Student: How does a binder hold on to a surface of exposed strands and a short helix, where acidic side chains that are comfortable in water lie among a few nonpolar ones? That is the problem posed by this site on glycine cleavage system H protein.

The target sequence is: MHFPEDIKYHPEHTWIKVAGDTGTIGITDYAQEELGEILYVDLPQVGDKVEKDGIFGAIESGKVSSDLYSPVSGEVIAVNEELEESPELVNESPYDKGWLIKVRLSDTSELEDLLERREYLEKINI

The starting binder is a nanobody of 121 residues: QVQLVESGGGVVQPGRSLRLSCAASGFIFRILSMGWYRQAPGKQRELVARINSREGSINYADSVKGRFTISRDNSKNTMYLQMNSLKPEDTAVYYCAAGVRTREKTWERHWGQGTQVTVSS

Tutor: It has to replace the water it displaces with partners of suitable shape and chemistry. All the structures and binding effects we discuss are computed, not measured in a laboratory. Numbering runs sequentially along each chain, without an antibody scheme, and each step makes a substitution in the running best binder.

Student: Is this binder improved by Arg50Leu?

Tutor: It appears not; predicted binding worsens greatly. Arg50, in CDR2, forms salt bridges with the target's Asp42 and Glu84, hydrogen-bonds to its Val41 backbone and rests against its Tyr40. Leucine can supply none of the polar interactions, which probably explains why the variant has no reliable bound structure.

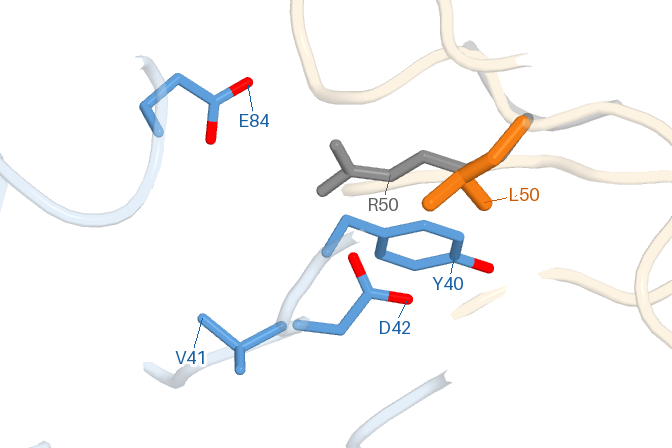
Arg50Leu is overlaid on the earlier pose, with the old side chain gray, the new one orange, and target residues Tyr40, Val41, Asp42 and Glu84 blue. Throughout, dashed lines are the polar contacts of just the one model drawn; only those that persist from model to model count as bonds in the text.

Student: Is the effect of Lys105Gly on affinity positive, negative, or null?

Tutor: Negative, in the prediction. Lys105, in CDR3, makes a backbone-to-backbone hydrogen bond with the target's Lys49, and with glycine the binder's placement becomes uncertain. Glycine could make the same bond, so that contact alone doesn't explain the loss. Its flexibility may make the loop harder to hold in shape.

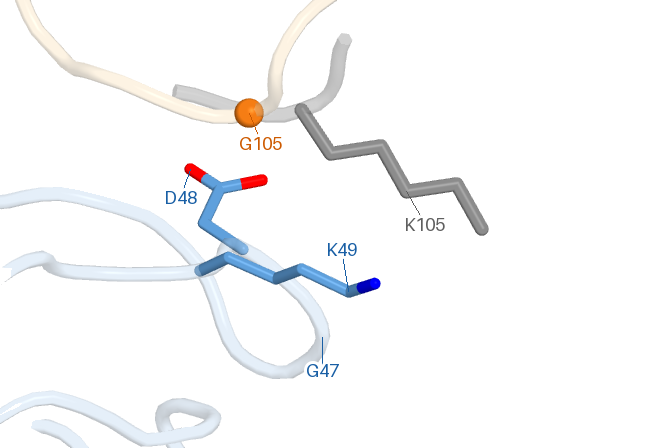
Lys105Gly is shown beside target residues Gly47, Asp48 and Lys49.

Student: Tighter or looser binding after Arg50Phe?

Tutor: Far looser, as modelled, with no dependable docking. A ring might in principle lie against the target's Tyr40, but it cannot replace arginine's bonds to Val41, Asp42 and Glu84 there. As with leucine, nonpolar bulk seems insufficient.

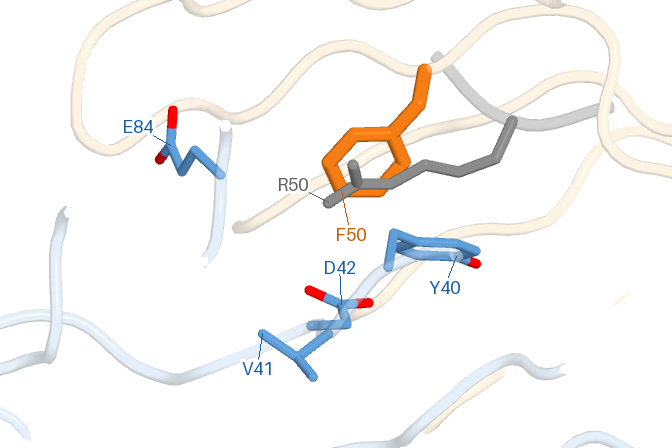
Arg50Phe is shown with target residues Tyr40, Val41, Asp42 and Glu84.

Student: True or false: compared with the running best, Arg109Thr changes binding to the target very little.

Tutor: False; computed binding deteriorates sharply. Arg109 reaches from CDR3 to form salt bridges with the target's Glu60 and Asp67 and a hydrogen bond with its Ser65. Threonine is neutral and probably too short to span these residues, and no convincing complex emerges.

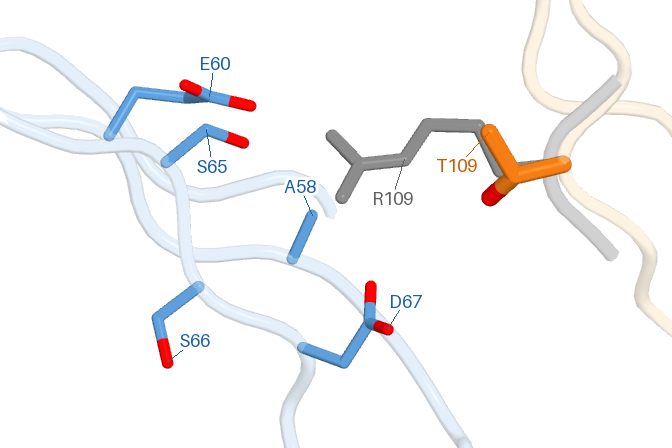
Arg109Thr is overlaid on the earlier pose near target residues Glu60, Ser65 and Asp67.

Student: Is binding to the target preserved in the Asn52Ser variant?

Tutor: Yes, it is predicted to be essentially preserved. Asn52, in CDR2, hydrogen-bonds to the target's Glu84, which the shorter serine hardly reaches. Meanwhile the binder's Arg54 gains a salt bridge to that glutamate. With no net advantage, the starting design remains the running best.

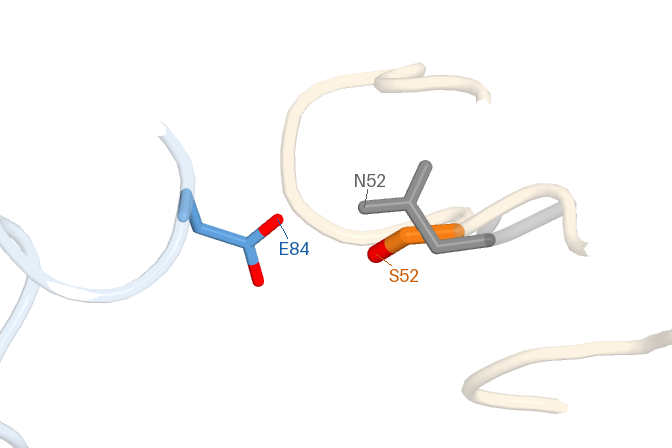
Asn52Ser is shown next to target residue Glu84.

Student: Does Trp107Met leave binding intact?

Tutor: No, it severely impairs modelled binding. Trp107, in CDR3, lies across the target's Asp42, Pro44, Ile55, Phe56, Gly57 and Ala58. Methionine is also nonpolar, but its thin, flexible chain presumably cannot cover that patch as a broad ring system does. The variant finds no clear position on the target.

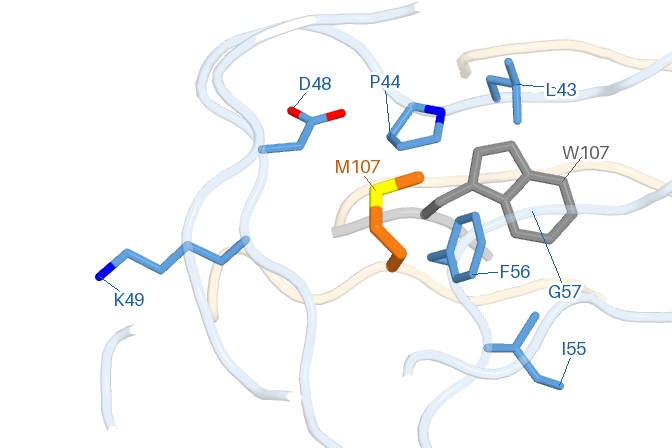
Trp107Met is shown with target residues including Pro44, Ile55, Phe56 and Gly57.

Student: Is the binder improved by Thr106Arg?

Tutor: It appears so in the prediction. Thr106, in CDR3, leans on the target's Lys49, whereas arginine lies against the target's Glu51 and forms a salt bridge with it. Length and positive charge together seem to bring another acid within reach. Elsewhere, the binder's Asn52 settles against the target's Glu84. Arg106 is carried forward in the running best.

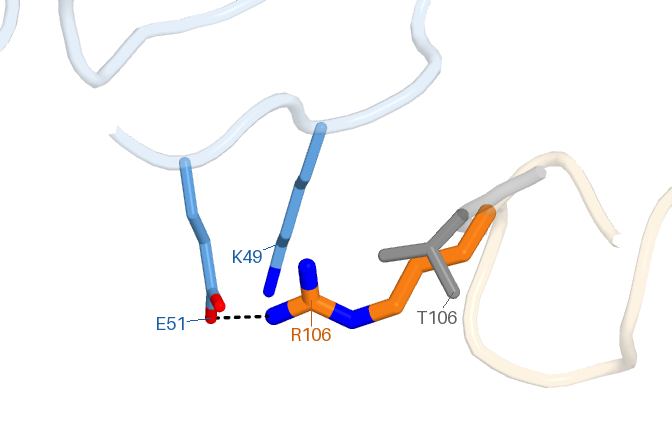
Thr106Arg is shown with target residues Lys49 and Glu51.

Student: Is the effect of Leu32Phe on affinity positive, negative, or null?

Tutor: Strongly negative, as computed. Leu32, in CDR1, sits against Gln45 in a target loop. With phenylalanine there is no trustworthy arrangement to inspect, so the cause is uncertain, but the larger, stiffer ring may not fit the available space.

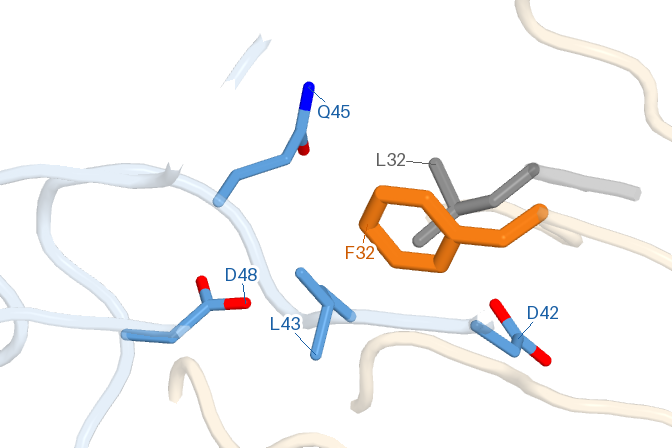
Leu32Phe is shown near target residues Asp42, Leu43, Gln45 and Asp48.

Student: Tighter or looser binding after Trp107Ser?

Tutor: Much looser, the prediction says, and the binding geometry is unresolved. Little serine offers almost none of the surface that tryptophan presses onto the target's stretch from Ile55 to Ala58. Together with methionine, it suggests that this position needs a large, flat side chain.

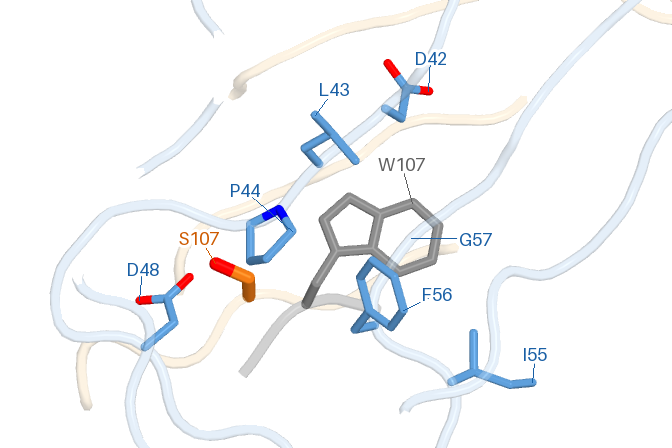
Trp107Ser is overlaid on the earlier pose by target residues including Asp42, Pro44, Ile55, Phe56 and Gly57.

Student: True or false: compared with the running best, Glu55Arg changes binding very little.

Tutor: False; predicted binding improves. Glu55, in CDR2, puts a negative charge close to Glu81 and Glu84 on the target's helix. Arginine still rests against Glu84, and adds a salt bridge to Glu81 and a hydrogen bond to its backbone. A likely repulsion becomes an attraction, and Arg55 joins the running best.

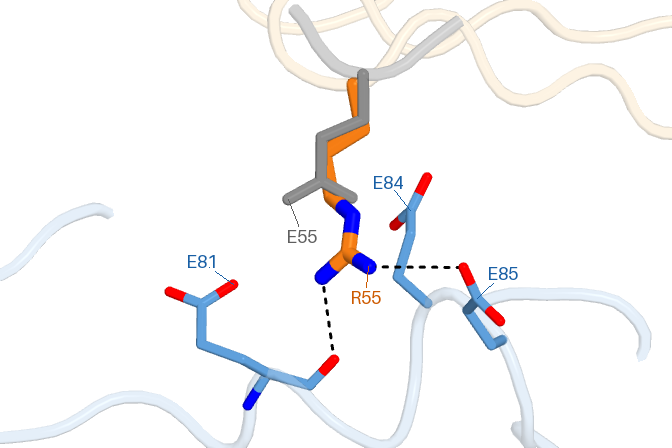
Glu55Arg is shown with target residues Glu81, Glu84 and Glu85.

Student: Is binding preserved in the Arg55His variant?

Tutor: Yes, modelled binding is about the same. Histidine gives up the salt bridge but hydrogen-bonds to the target's Glu81 and stays against its Glu84. Since histidine is usually mostly neutral, the previous gain may owe more to removing the negative charge than to adding a positive one. The running best keeps Arg55.

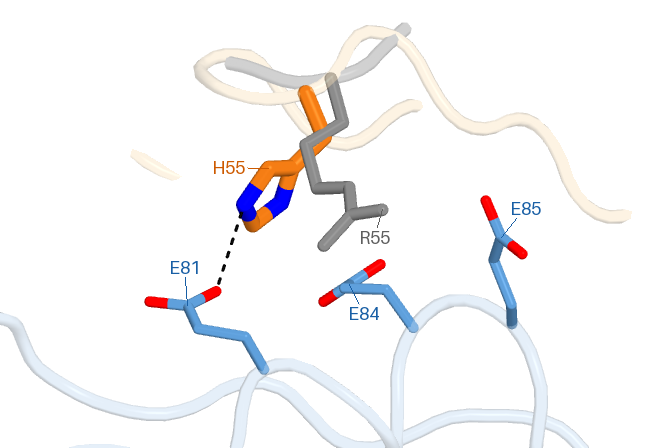
Arg55His is shown with target residues Glu81, Glu84 and Glu85.

Student: Does Ser33Arg leave binding intact?

Tutor: No, it is expected to impair binding badly. Ser33, in CDR1, hydrogen-bonds to the target's Asp42. Arginine looks like a natural partner for aspartate, yet no credible complex results. The binder's Arg50 already engages that acid, so another long, positive side chain may crowd the spot.

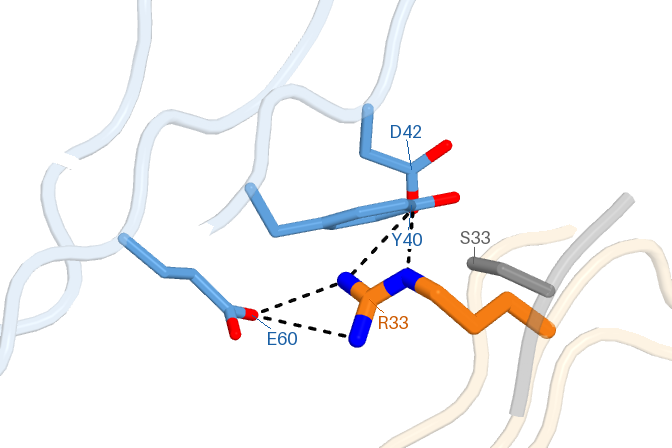
Ser33Arg is shown near target residues Tyr40, Asp42 and Glu60.

Student: Is the binder improved by Ser33Ala?

Tutor: It appears not; computed binding is far worse, and the docking is again doubtful. Alanine is too small to crowd anything, but it lacks the hydroxyl that bonds to the target's Asp42. The arginine and alanine results together suggest a need for a small hydrogen-bond donor.

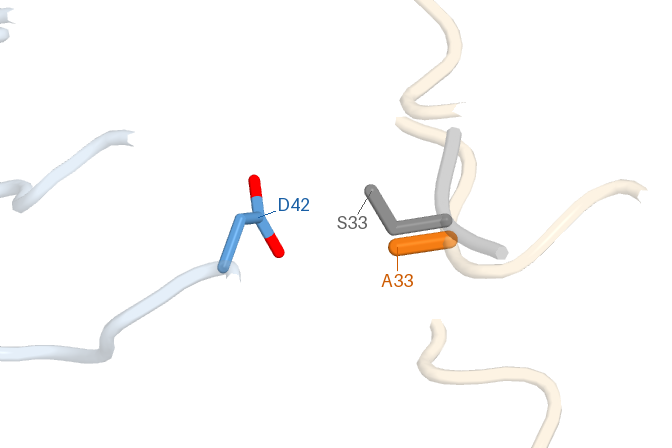
Ser33Ala is shown next to target residue Asp42.

Student: With Arg55 and Arg106 now in the binder, is the effect of Asn52Ser positive, negative, or null?

Tutor: Essentially null, by prediction. Asn52 now both hydrogen-bonds to the target's Glu84 and nestles against it, while serine only grazes it. No new salt bridge from the binder's Arg54 appears this time, so the asparagine's contacts may simply contribute little. Asn52 stays.

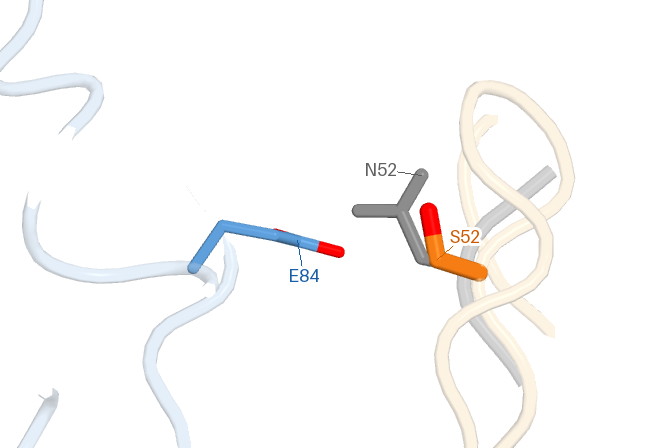
Asn52Ser is shown beside target residue Glu84.

Student: Tighter or looser binding after Arg50Lys?

Tutor: Far looser in the model. Lysine keeps the contact with the target's Tyr40 and the salt bridge to its Asp42, but pairs with its Glu60 instead of Glu84 and drops the bond to its Val41 backbone. The neighbours change too: the binder's Tyr37 loses its hydrogen bond to Tyr40, its Leu47 loses contact with that ring, and its Asn52 switches a hydrogen bond from Glu84 to Tyr40. Charge alone seems inadequate. Arginine's flat guanidinium group donates hydrogen bonds in several directions, and may organize this region as leucine, phenylalanine and lysine cannot.

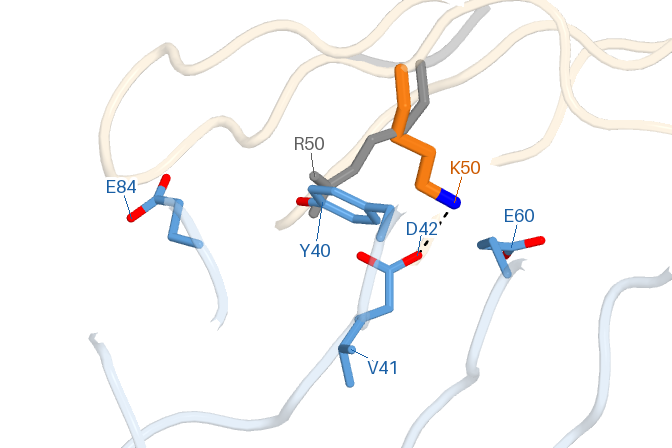
Arg50Lys is shown with target residues Tyr40, Val41, Asp42, Glu60 and Glu84.

Student: True or false: compared with the running best, Ser57Thr changes binding very little.

Tutor: False; binding is predicted to improve. At this CDR2 position, threonine retains serine's hydrogen bond to the target's Glu84 and also fits against that residue. Its extra methyl group plausibly adds contact without sacrificing the hydroxyl. Thr57 enters the running best.

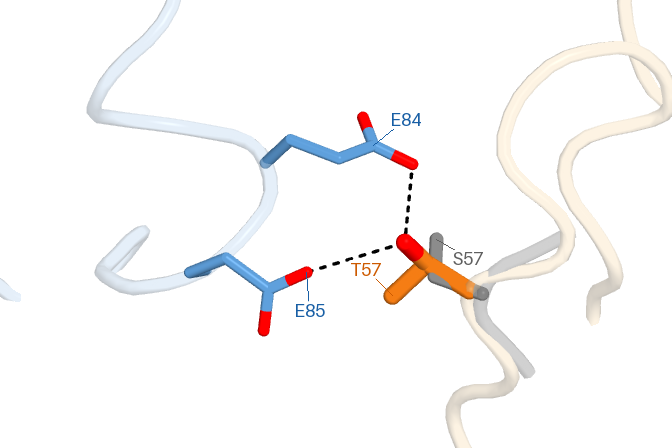
Ser57Thr is shown with target residues Glu84 and Glu85.

Student: Is binding preserved in the Arg30Glu variant?

Tutor: Preserved and improved, as computed. Arg30, in CDR1, hydrogen-bonds to the target's Gln45, while glutamate makes no lasting contact with the target, so its own contacts don't explain the gain. However, the binder's Arg54 now hydrogen-bonds to Gln45, and both it and the binder's Arg101 lie against that glutamine. Removing Arg30 may make room for them. Glu30 is carried forward.

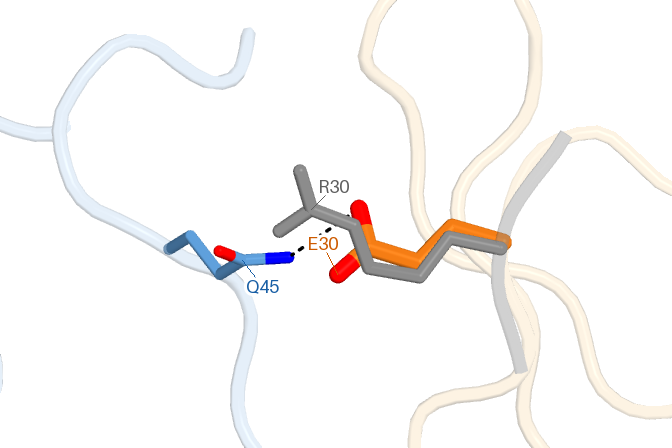
Arg30Glu is shown with target residue Gln45.

Student: Does Arg101Asn leave binding intact?

Tutor: No, it impairs predicted binding. Arg101, in CDR3, lies along the target's Gln45 and Asp48 and forms a salt bridge with the latter. Asparagine offers only a hydrogen bond to Asp48. The binder's Arg54 and Lys105 also lose their packing against Gln45 and Asp48 respectively, and its Arg109 loses the salt bridge to the target's Asp67. The long, charged side chain may therefore help seat the surrounding loops. Arg101 stays.

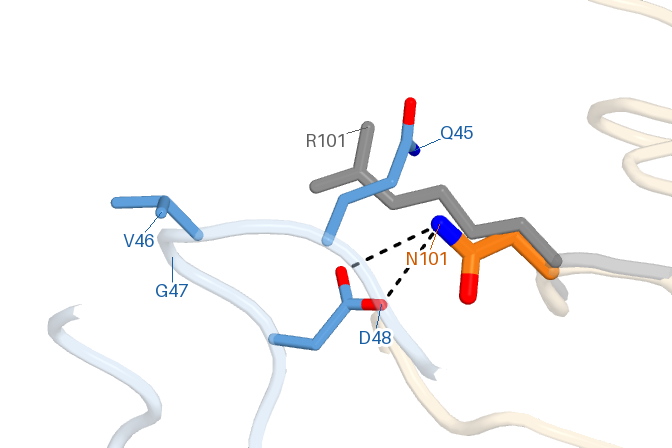
Arg101Asn is shown with target residues Gln45, Val46, Gly47 and Asp48.

Student: Which design ranks best overall?

Tutor: The one combining Arg30Glu, Glu55Arg, Ser57Thr and Thr106Arg. It is predicted to bind far better than the start, and its interface is modelled with confidence.

Its sequence is: QVQLVESGGGVVQPGRSLRLSCAASGFIFEILSMGWYRQAPGKQRELVARINSRRGTINYADSVKGRFTISRDNSKNTMYLQMNSLKPEDTAVYYCAAGVRTREKRWERHWGQGTQVTVSS

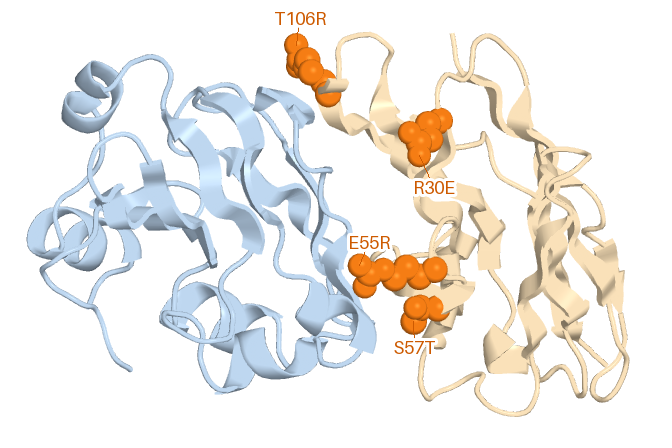
The whole final complex is shown with the target pale blue, the binder pale orange, and the side chains that differ from the start as orange spheres.

Student: So what does this target want from a binder?

Tutor: The predictions favor a set of closely matched anchors. These are arginine at binder position 50 for the target's Tyr40, Val41, Asp42 and Glu84; a small hydroxyl-bearing serine at 33 for its Asp42; broad tryptophan at 107 over its Ile55 to Ala58; arginine at 109 by its Ser65 and Asp67; and leucine at 32 against its Gln45.

Around those anchors, they favor arginines at binder positions 101 and 106 for the target's Asp48 and Glu51, and lysine over glycine at 105. Facing the target's acidic helix, they prefer arginine or histidine at 55 and threonine at 57, while 52 accepts asparagine or serine.

They argue against an acid at 55, against trimming the anchors, and against extra bulk at 32 or 33. Nor do they reward positive charge everywhere on this acidic surface: lysine cannot stand in for the binder's Arg50, and glutamate outranks arginine at 30. Positive charge is favored where the side chain also has the reach, shape and room to meet its partner.